A thioredoxin domain-containing protein from Alphaproteobacteria presents a binder with a mixed chemical problem. The site, made of loops and neighbouring stretches of helix, places greasy tryptophan, methionine and leucine side chains close to charged groups and backbone amides. A partner has to cover the nonpolar surface while compensating any polar group it shields from water.

The target sequence was: MLLSRSFKLVALSCALLVAGCDKQSPEPVQPDQSPSELPKSEKLSGVLDRSHKGEAMPDLTLKDASGKTLALSSLRGQPTLVNLWATWCAPCVVELPTLDRLVDIKEGKLRVVTVSQDMSGTEKVAAFVKERGGDNLEGWIDPKGDLGAKYGVQTLPTTILYNSQGLEVWRFSGGKIWTNAEALQLVNEAK

The starting binder, a 63-residue miniprotein, was: GGYYSYYYRRYYRMMYRIMRRQQRAQEYYLKNGTPEERKLYREYRRNFEEERKRMRKLYRLAQ

In silico complex, binder last:
């Protein structure tokens, strides 16, 4: 329940000082405002990449902060969505609750594996994922970047879909709402 | 190292570039953002600064 409140914070940018001086547009209207060459947080637009289709899951074993392990090879037998993220990555945190919800929507027919790329503070990843994502997500960590380096990650979040044979279907670079119709069509490509 | 060191150097360079872009976005929104955007980016900045210190050290050692 508390996680939905942080989710709500991200969804809204209509916090224009509406409560009071309404007609005096506080900022944007002036044509001679600040220069616009500063980077925006445009990482929310994503890129679908099918050029790695058919590549096998890496031969790696993930750990959580308590030392529990998960061999990627053990995920064969059902479709799997692998998500690389970090606690400092705003679009990553925004999408976490939609990944959690996707687990429920798929009713056990899709494993969702979130893997933090944080290099410090990793003992708190499981609690962070539960608080910001939900109870369906686990706190796997990659503190030395073994998995991130293997994928050649160039942005966060990066999400990879595997079919039940452990073969890549596609990768998606950038944030996404994993519960909308487009996302479900993409996820349903994994058999 | 040879091949193994190359892979990690490339990964750390890419992560450093990602963090630099996030830093510029944070600076922009902390200065120019709505109150809600500024609150969001203050939280991410705390986590980012801890990680940036470690990334810089790893990047330097990977040279």

All structures and binding effects described here were computed, and only experiments could confirm them.

The binder began with two helices against the target. On the first, Tyr8, Tyr11 and Tyr12 met the target's Gln117, Met119 and the stretch from Lys144 to Ala149, while Met15, Ile18, Met19 and Gln22 gathered around target Trp88. The second helix also touched that tryptophan and ran from target Arg132 to the loop spanning Asp118 to Ser120. Each mutant was made from the best design so far and compared with it.

## Glu37Asp

Introduced into the starting binder, Glu37Asp was predicted to be a neutral change for binding. Binder position 37, on the second helix, made no lasting contact with the target as either residue. The swap kept the negative charge and shortened the side chain by one carbon, so the target probably had little to notice. The starting design stayed in place.

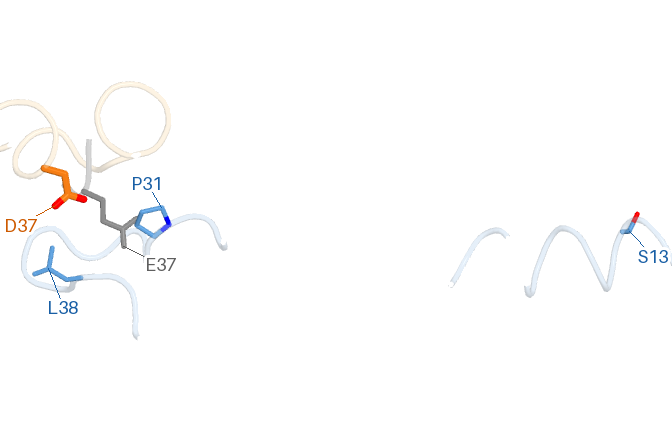
Glu37Asp is shown with target Ser13, Pro31 and Leu38, with the old side chain in gray, the new one in orange and target residues in blue. The close-ups each come from a single predicted structure, whose polar contacts are dashed; a bond that most other predictions lack is treated as absent in the text.

## Tyr29Phe + Glu51Phe

With Tyr29Phe + Glu51Phe engineered into the binder, the target was expected to find it a looser partner. Binder Tyr29, on the first helix, had only grazed target Lys40. Binder Glu51, on the second, had lain against target Trp88, Asp118 and Met119, hydrogen bonding to the Ser120 side chain and the backbone of Met119 and Ser120, although its charge sat close to that of Asp118.

The mutant could not be placed on the target with confidence, so its contacts were unknown. A phenyl ring cannot replace those hydrogen bonds, which made position 51 the likelier cause, but the swaps were not tested apart. Neither was kept.

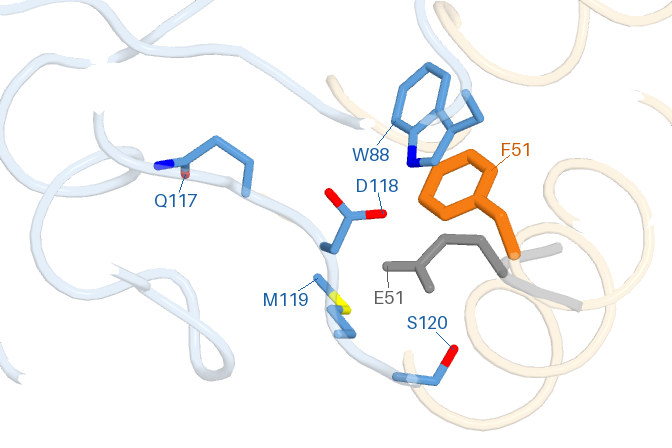
Glu51Phe is laid onto the earlier design's pose beside target Trp88, Gln117, Asp118, Met119 and Ser120.

## Asn32Gly + Tyr44Trp

In the Asn32Gly + Tyr44Trp mutant, predicted recognition of the target was essentially intact. Binder position 32 had no stable contact before or after. Binder Tyr44 had rested on target Ala90 and Val93, whereas the bulkier tryptophan only brushed target Thr87. The binder shifted, and its Leu40 came to lie against target Arg132, perhaps making up for the lost packing. With no net gain, the pair was set aside.

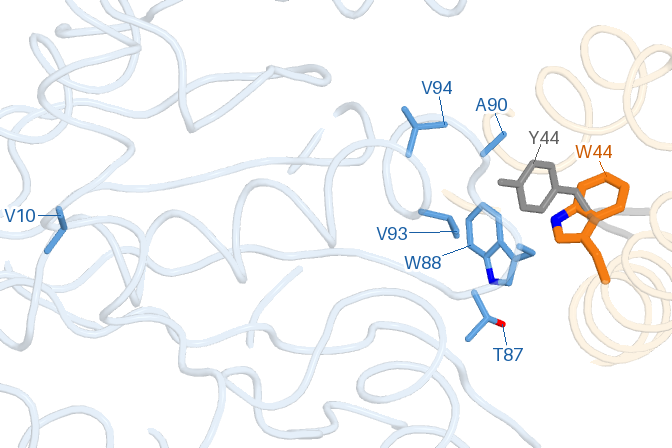
Tyr44Trp is shown with target Thr87, Trp88, Ala90, Val93 and Val94.

## Gln22Tyr + Tyr28Leu

Together, Gln22Tyr + Tyr28Leu were a setback for computed binding. Binder Gln22 had packed against target Trp88, but the tyrosine met target Met119 instead, with the binder docked in a different pose. Binder Tyr28 had lightly touched target Pro39, and leucine found no steady partner. The larger ring at position 22 may not have fitted the original arrangement, though either swap could have contributed. Both were dropped.

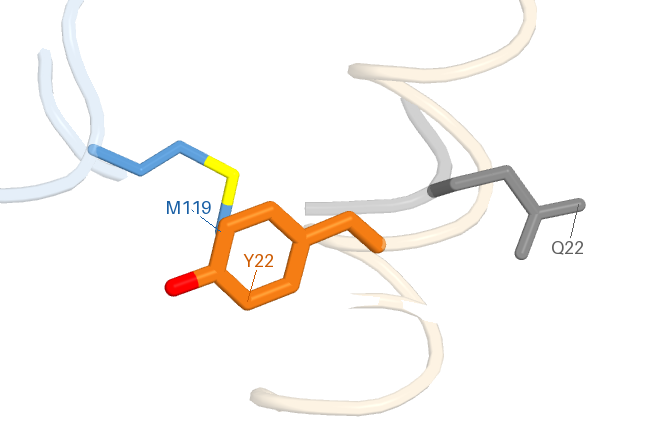
Gln22Tyr is shown near target Met119, with the old binder laid onto the new pose.

## Glu37Gln + Glu43Tyr

The target was predicted to find a binder carrying Glu37Gln + Glu43Tyr a largely unchanged partner. Binder position 37 again stayed out of contact. Binder Glu43 had formed a salt bridge with target Arg132; tyrosine gave that up and lay against target Phe128 as the pose shifted. Exposed salt bridges compete with water and often contribute modestly, so aromatic packing may have been a fair exchange. The starting design remained the best so far.

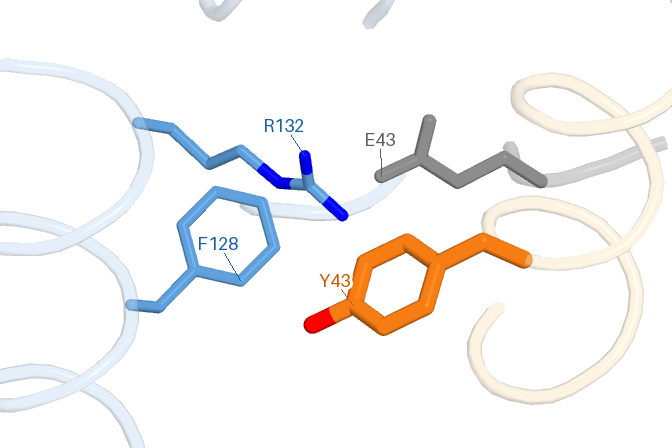
Glu43Tyr is shown with target Phe128 and Arg132.

## Glu51Asn

In the Glu51Asn mutant, modelled recognition of the target was far better. Glutamate had held a negative charge beside target Asp118. The shorter, neutral asparagine formed a hydrogen bond with that aspartate, kept the bonds to the backbone of target Met119 and Ser120, and still packed against target Trp88. It gave up packing on Met119 and the bond to the Ser120 side chain. Nearby, binder Asn47 gained a hydrogen bond to the side chain of target Thr87.

The likely explanation was that an amide can both donate and accept hydrogen bonds, so it turned a repelling neighbour into a partner. Phenylalanine had also removed the charge, but could offer the loop no such bonds. The Asn51 binder became the best design so far and the parent of the next mutant.

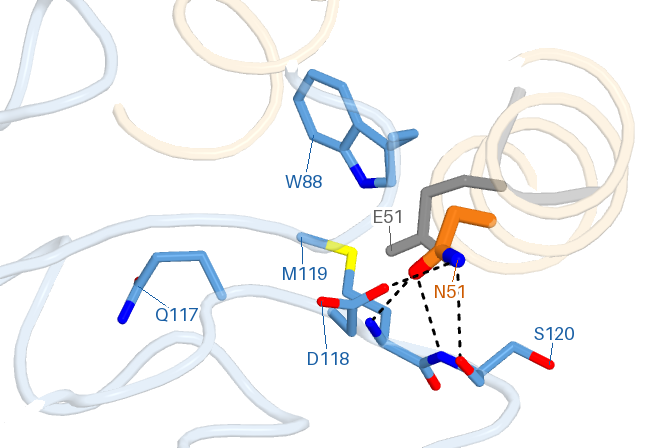
Glu51Asn is shown with target Trp88, Gln117, Asp118, Met119 and Ser120.

## Met14Lys + Tyr28Gln

Introduced into the Asn51 binder, Met14Lys + Tyr28Gln set predicted binding back. Lysine at binder position 14 packed against target Gln154 as methionine had, but brought a charge that is costly to shield from water. Binder Tyr28, which in the parent rested on target Pro35, lost that contact as glutamine. Aromatic rings stack well on proline, so either change could have mattered. New packing between binder Gln22 and target Pro91 was evidently not enough to compensate, and the pair was discarded.

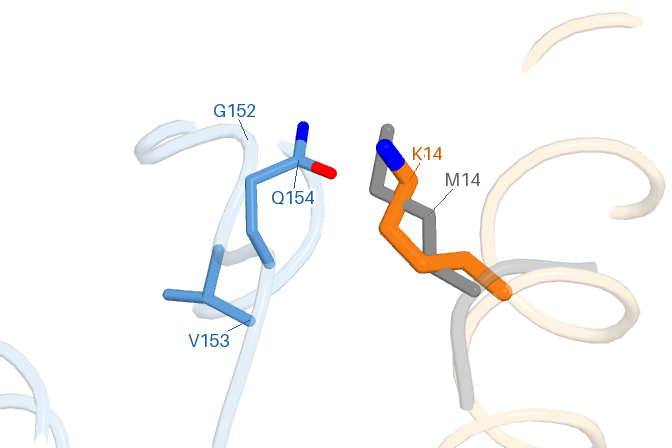
Met14Lys is shown with target Gly152, Val153 and Gln154.

## Leu58Glu

With Leu58Glu built in, the binder was expected to be a looser partner for the target. Binder Leu58, late in the second helix, had packed on target Met119. Glutamate still reached it, but a carboxylate is a poor companion for a greasy methionine, which probably explained the decline. The pose also shifted: binder Tyr28 met target Leu38, and binder Asn47 lost its bond to target Thr87. Leucine was retained.

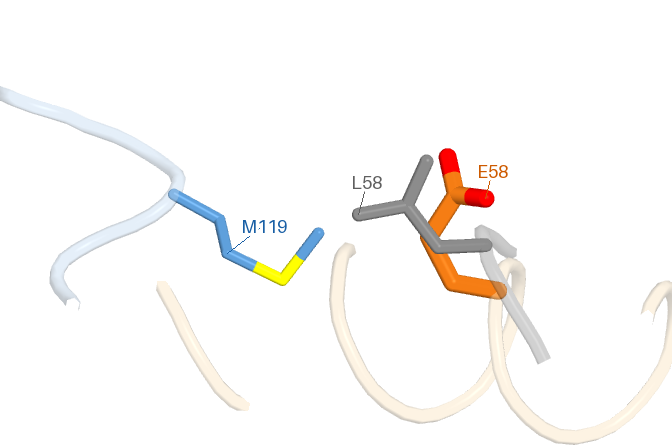
Leu58Glu is shown beside target Met119, with the old binder laid onto the new pose.

## Glu43Thr + Tyr44His

In the Glu43Thr + Tyr44His mutant, computed recognition was poorer. Threonine at binder position 43 replaced the salt bridge to target Arg132 with a hydrogen bond. Histidine at binder position 44 kept contact with target Val93 but not Ala90. Elsewhere, binder Gln22 left target Cys89, while binder Tyr11 and Tyr28 picked up target Met119 and Ser34, respectively.

Earlier mutants had tolerated losing the salt bridge or the Ala90 contact, but with large aromatics substituted and new packing gained nearby. Two smaller polar residues may have offered too little in return. Neither was carried forward.

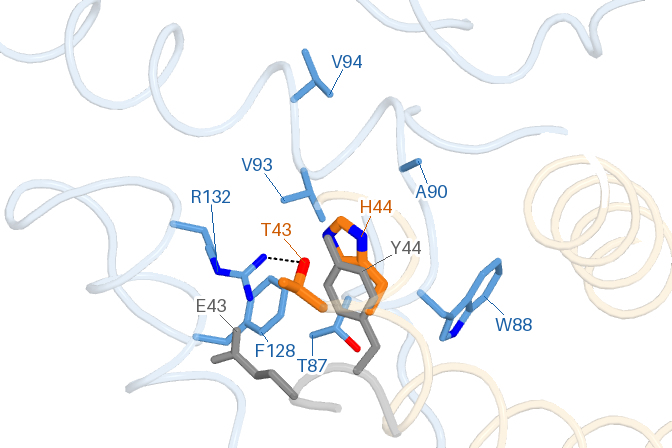
Glu43Thr + Tyr44His is shown with target Thr87, Trp88, Ala90, Val93, Phe128 and Arg132.

## Tyr11Asn + Ile18Val

The pair Tyr11Asn + Ile18Val was a setback for modelled binding. Binder Tyr11 had spread its ring over target Gly145, Gly148 and Ala149 and hydrogen bonded to target Gln117. Asparagine instead lay against target Lys144 and Gly145, bonding to the Lys144 backbone and to Asp146. Valine at binder position 18 kept target Gln154, Thr155 and Leu156 and added Val153, but no longer reached Trp88 as isoleucine had.

As the pose shifted, binder Tyr8 lost target Asp146, which binder Tyr7 took up, and binder Tyr12 lost its bond to the target Lys144 backbone. The new polar contacts apparently did not repay the loss of larger side chains, and the mutant was not kept.

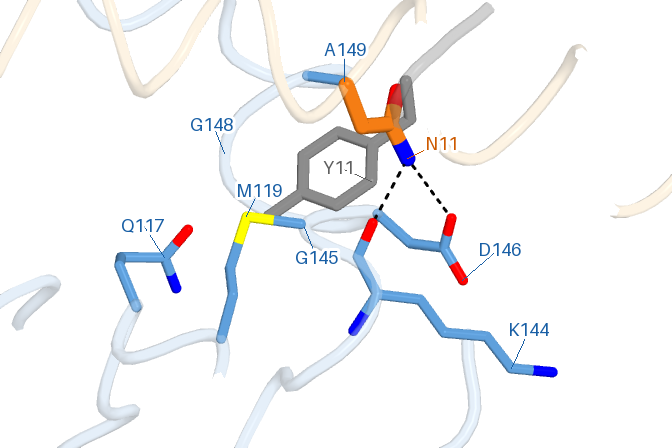
Tyr11Asn is shown with target Gln117, Met119, Lys144, Gly145, Asp146, Gly148 and Ala149.

## Tyr8Gly

The target was predicted to find the Tyr8Gly binder a looser partner. Binder Tyr8 had hydrogen bonded to target Asp146 and packed against it and Ala149, whereas glycine made no lasting contact. The binder moved, gaining some packing on target Met119 and Leu38, but its Tyr12 again lost the bond to the target Lys144 backbone. Tyr8 thus seemed to steady this end of the first helix, although glycine's tendency to destabilize helices may have added to the cost. The tyrosine stayed.

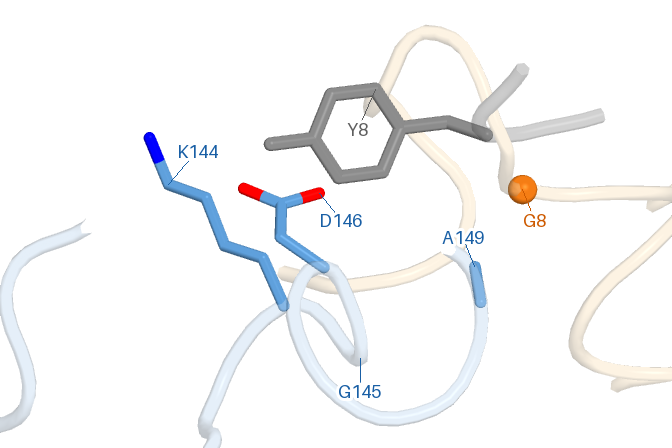
Tyr8Gly is shown with target Lys144, Gly145, Asp146 and Ala149.

## Tyr3Met + Tyr11Asp

In the Tyr3Met + Tyr11Asp mutant, predicted recognition was far poorer. Binder Tyr3 had packed against and hydrogen bonded to target Lys144, and methionine did neither. Aspartate at binder position 11 lost the tyrosine's packing and its bond to target Gln117, and placed a negative charge near target Asp146. The pose shifted, separating binder Tyr8 from Asp146 and breaking binder Tyr12's bond to the Lys144 backbone. Repulsion on top of lost packing was a plausible cause, though the share due to position 3 was unknown. Both swaps were rejected.

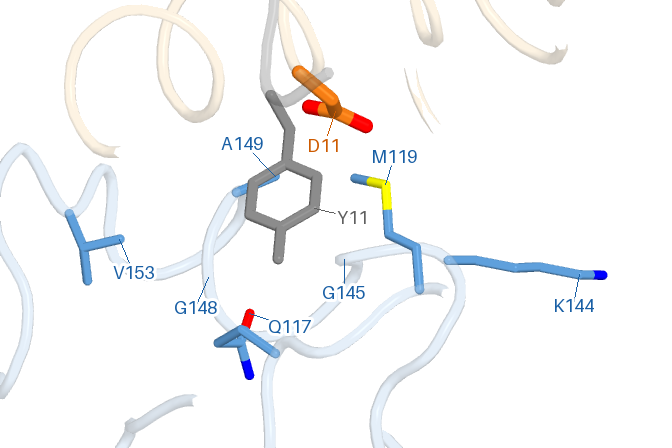
Tyr11Asp is shown with target Gln117, Met119, Lys144, Gly145, Gly148 and Ala149.

## Tyr11Ala

Introduced alone, Tyr11Ala was a setback for computed binding. Alanine still touched target Ala149 but could not reach Gly145, Gly148 or Gln117. Binder Met14 moved from target Gln154 to Gly152, and binder Ile18 added target Val153. Because alanine suits helices and carries no charge, this mutant pointed to the value of the tyrosine side chain itself. Glycines leave backbone exposed for a flat ring to cover, and none of the smaller residues tried here could span that surface. Tyr11 was retained.

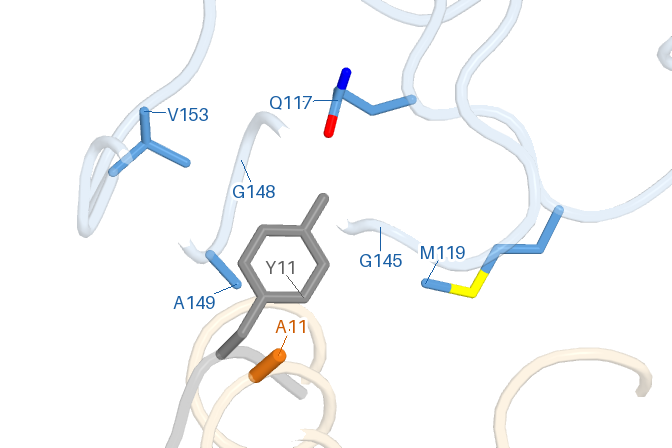
Tyr11Ala is shown with target Gln117, Met119, Gly145, Gly148 and Ala149.

## Ala25Leu + Phe48Trp

With Ala25Leu + Phe48Trp engineered in, the target was expected to find the binder a tighter partner. Binder Ala25, on the first helix, had made no steady contact, while leucine reached target Leu38. Binder position 48, on the second helix, packed against target Trp88 before and after, now with a broader ring. Binder Tyr11 also gained target Met119, and binder Glu50 gained target Ser120. Both swaps plausibly buried more nonpolar surface, but neither could be credited alone. They were carried forward with Asn51 as the best design so far.

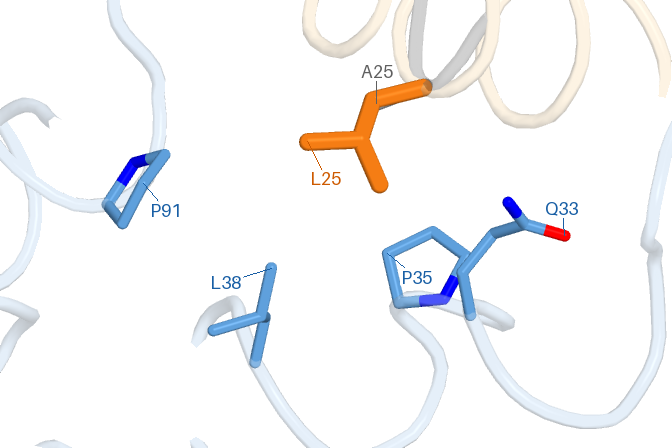
Ala25Leu is shown with target Gln33, Pro35, Leu38 and Pro91, with the old binder laid onto the new pose.

## Tyr7Lys + Arg20Leu

In the Tyr7Lys + Arg20Leu mutant, modelled recognition was about the same. Binder Tyr7 had only skimmed target Ala149. Lysine packed against it but brought a positive charge near target Lys150, and the two effects may have cancelled. Binder position 20 had no steady contact as arginine or leucine. Neither swap was adopted.

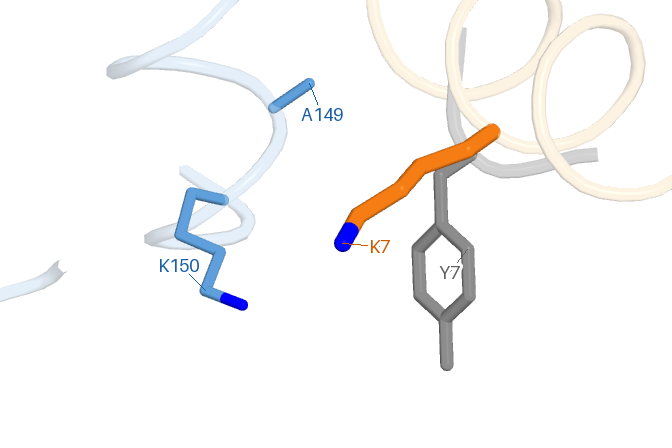
Tyr7Lys is shown with target Ala149 and Lys150.

## What the target wants from a binder

The best design overall carried Ala25Leu + Phe48Trp + Glu51Asn. It had a confidently modelled interface and was predicted to bind far better than the starting design.

Its sequence was: GGYYSYYYRRYYRMMYRIMRRQQRLQEYYLKNGTPEERKLYREYRRNWEENRKRMRKLYRLAQ

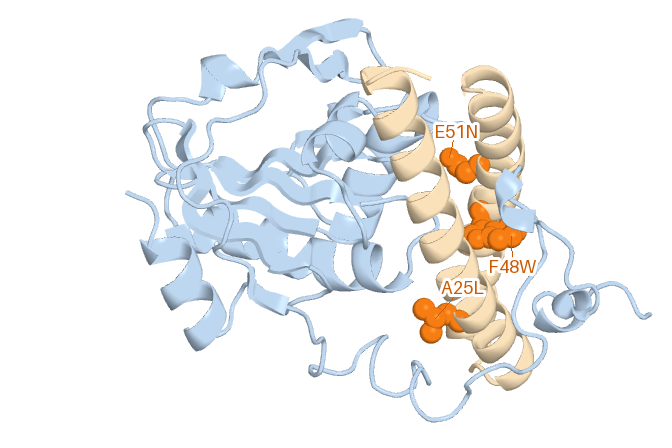
The final complex is shown with the target in pale blue, the binder in pale orange and the side chains that differ from the start as orange spheres.

The predictions favored, most clearly, a small neutral amide at binder position 51, able to hydrogen bond with target Asp118 and the adjoining backbone. They also favored tyrosines at binder positions 8 and 11, covering the target surface from Gly145 to Ala149 and bonding to Asp146 and Gln117, respectively.

Around target Trp88 and Met119, the models favored nonpolar packing. Binder Met15, Ile18, Met19 and Trp48 enclosed the tryptophan, and binder Tyr12, Met55 and Leu58 lined the methionine, though only Leu58 among these was tested alone. Binder Leu25, beside target Leu38, was favored in combination with Trp48. Binder positions 43 and 44 tolerated large aromatics, and swaps at 7, 20, 32 and 37 appeared in mutants with little predicted change.

The predictions argued against acidic side chains near target Asp118, Asp146 or Met119, and against shrinking binder Tyr8 or Tyr11. With less certainty, since the swaps came in pairs, they also discouraged bulky rings at binder positions 22 and 51 and the removal of binder Tyr28.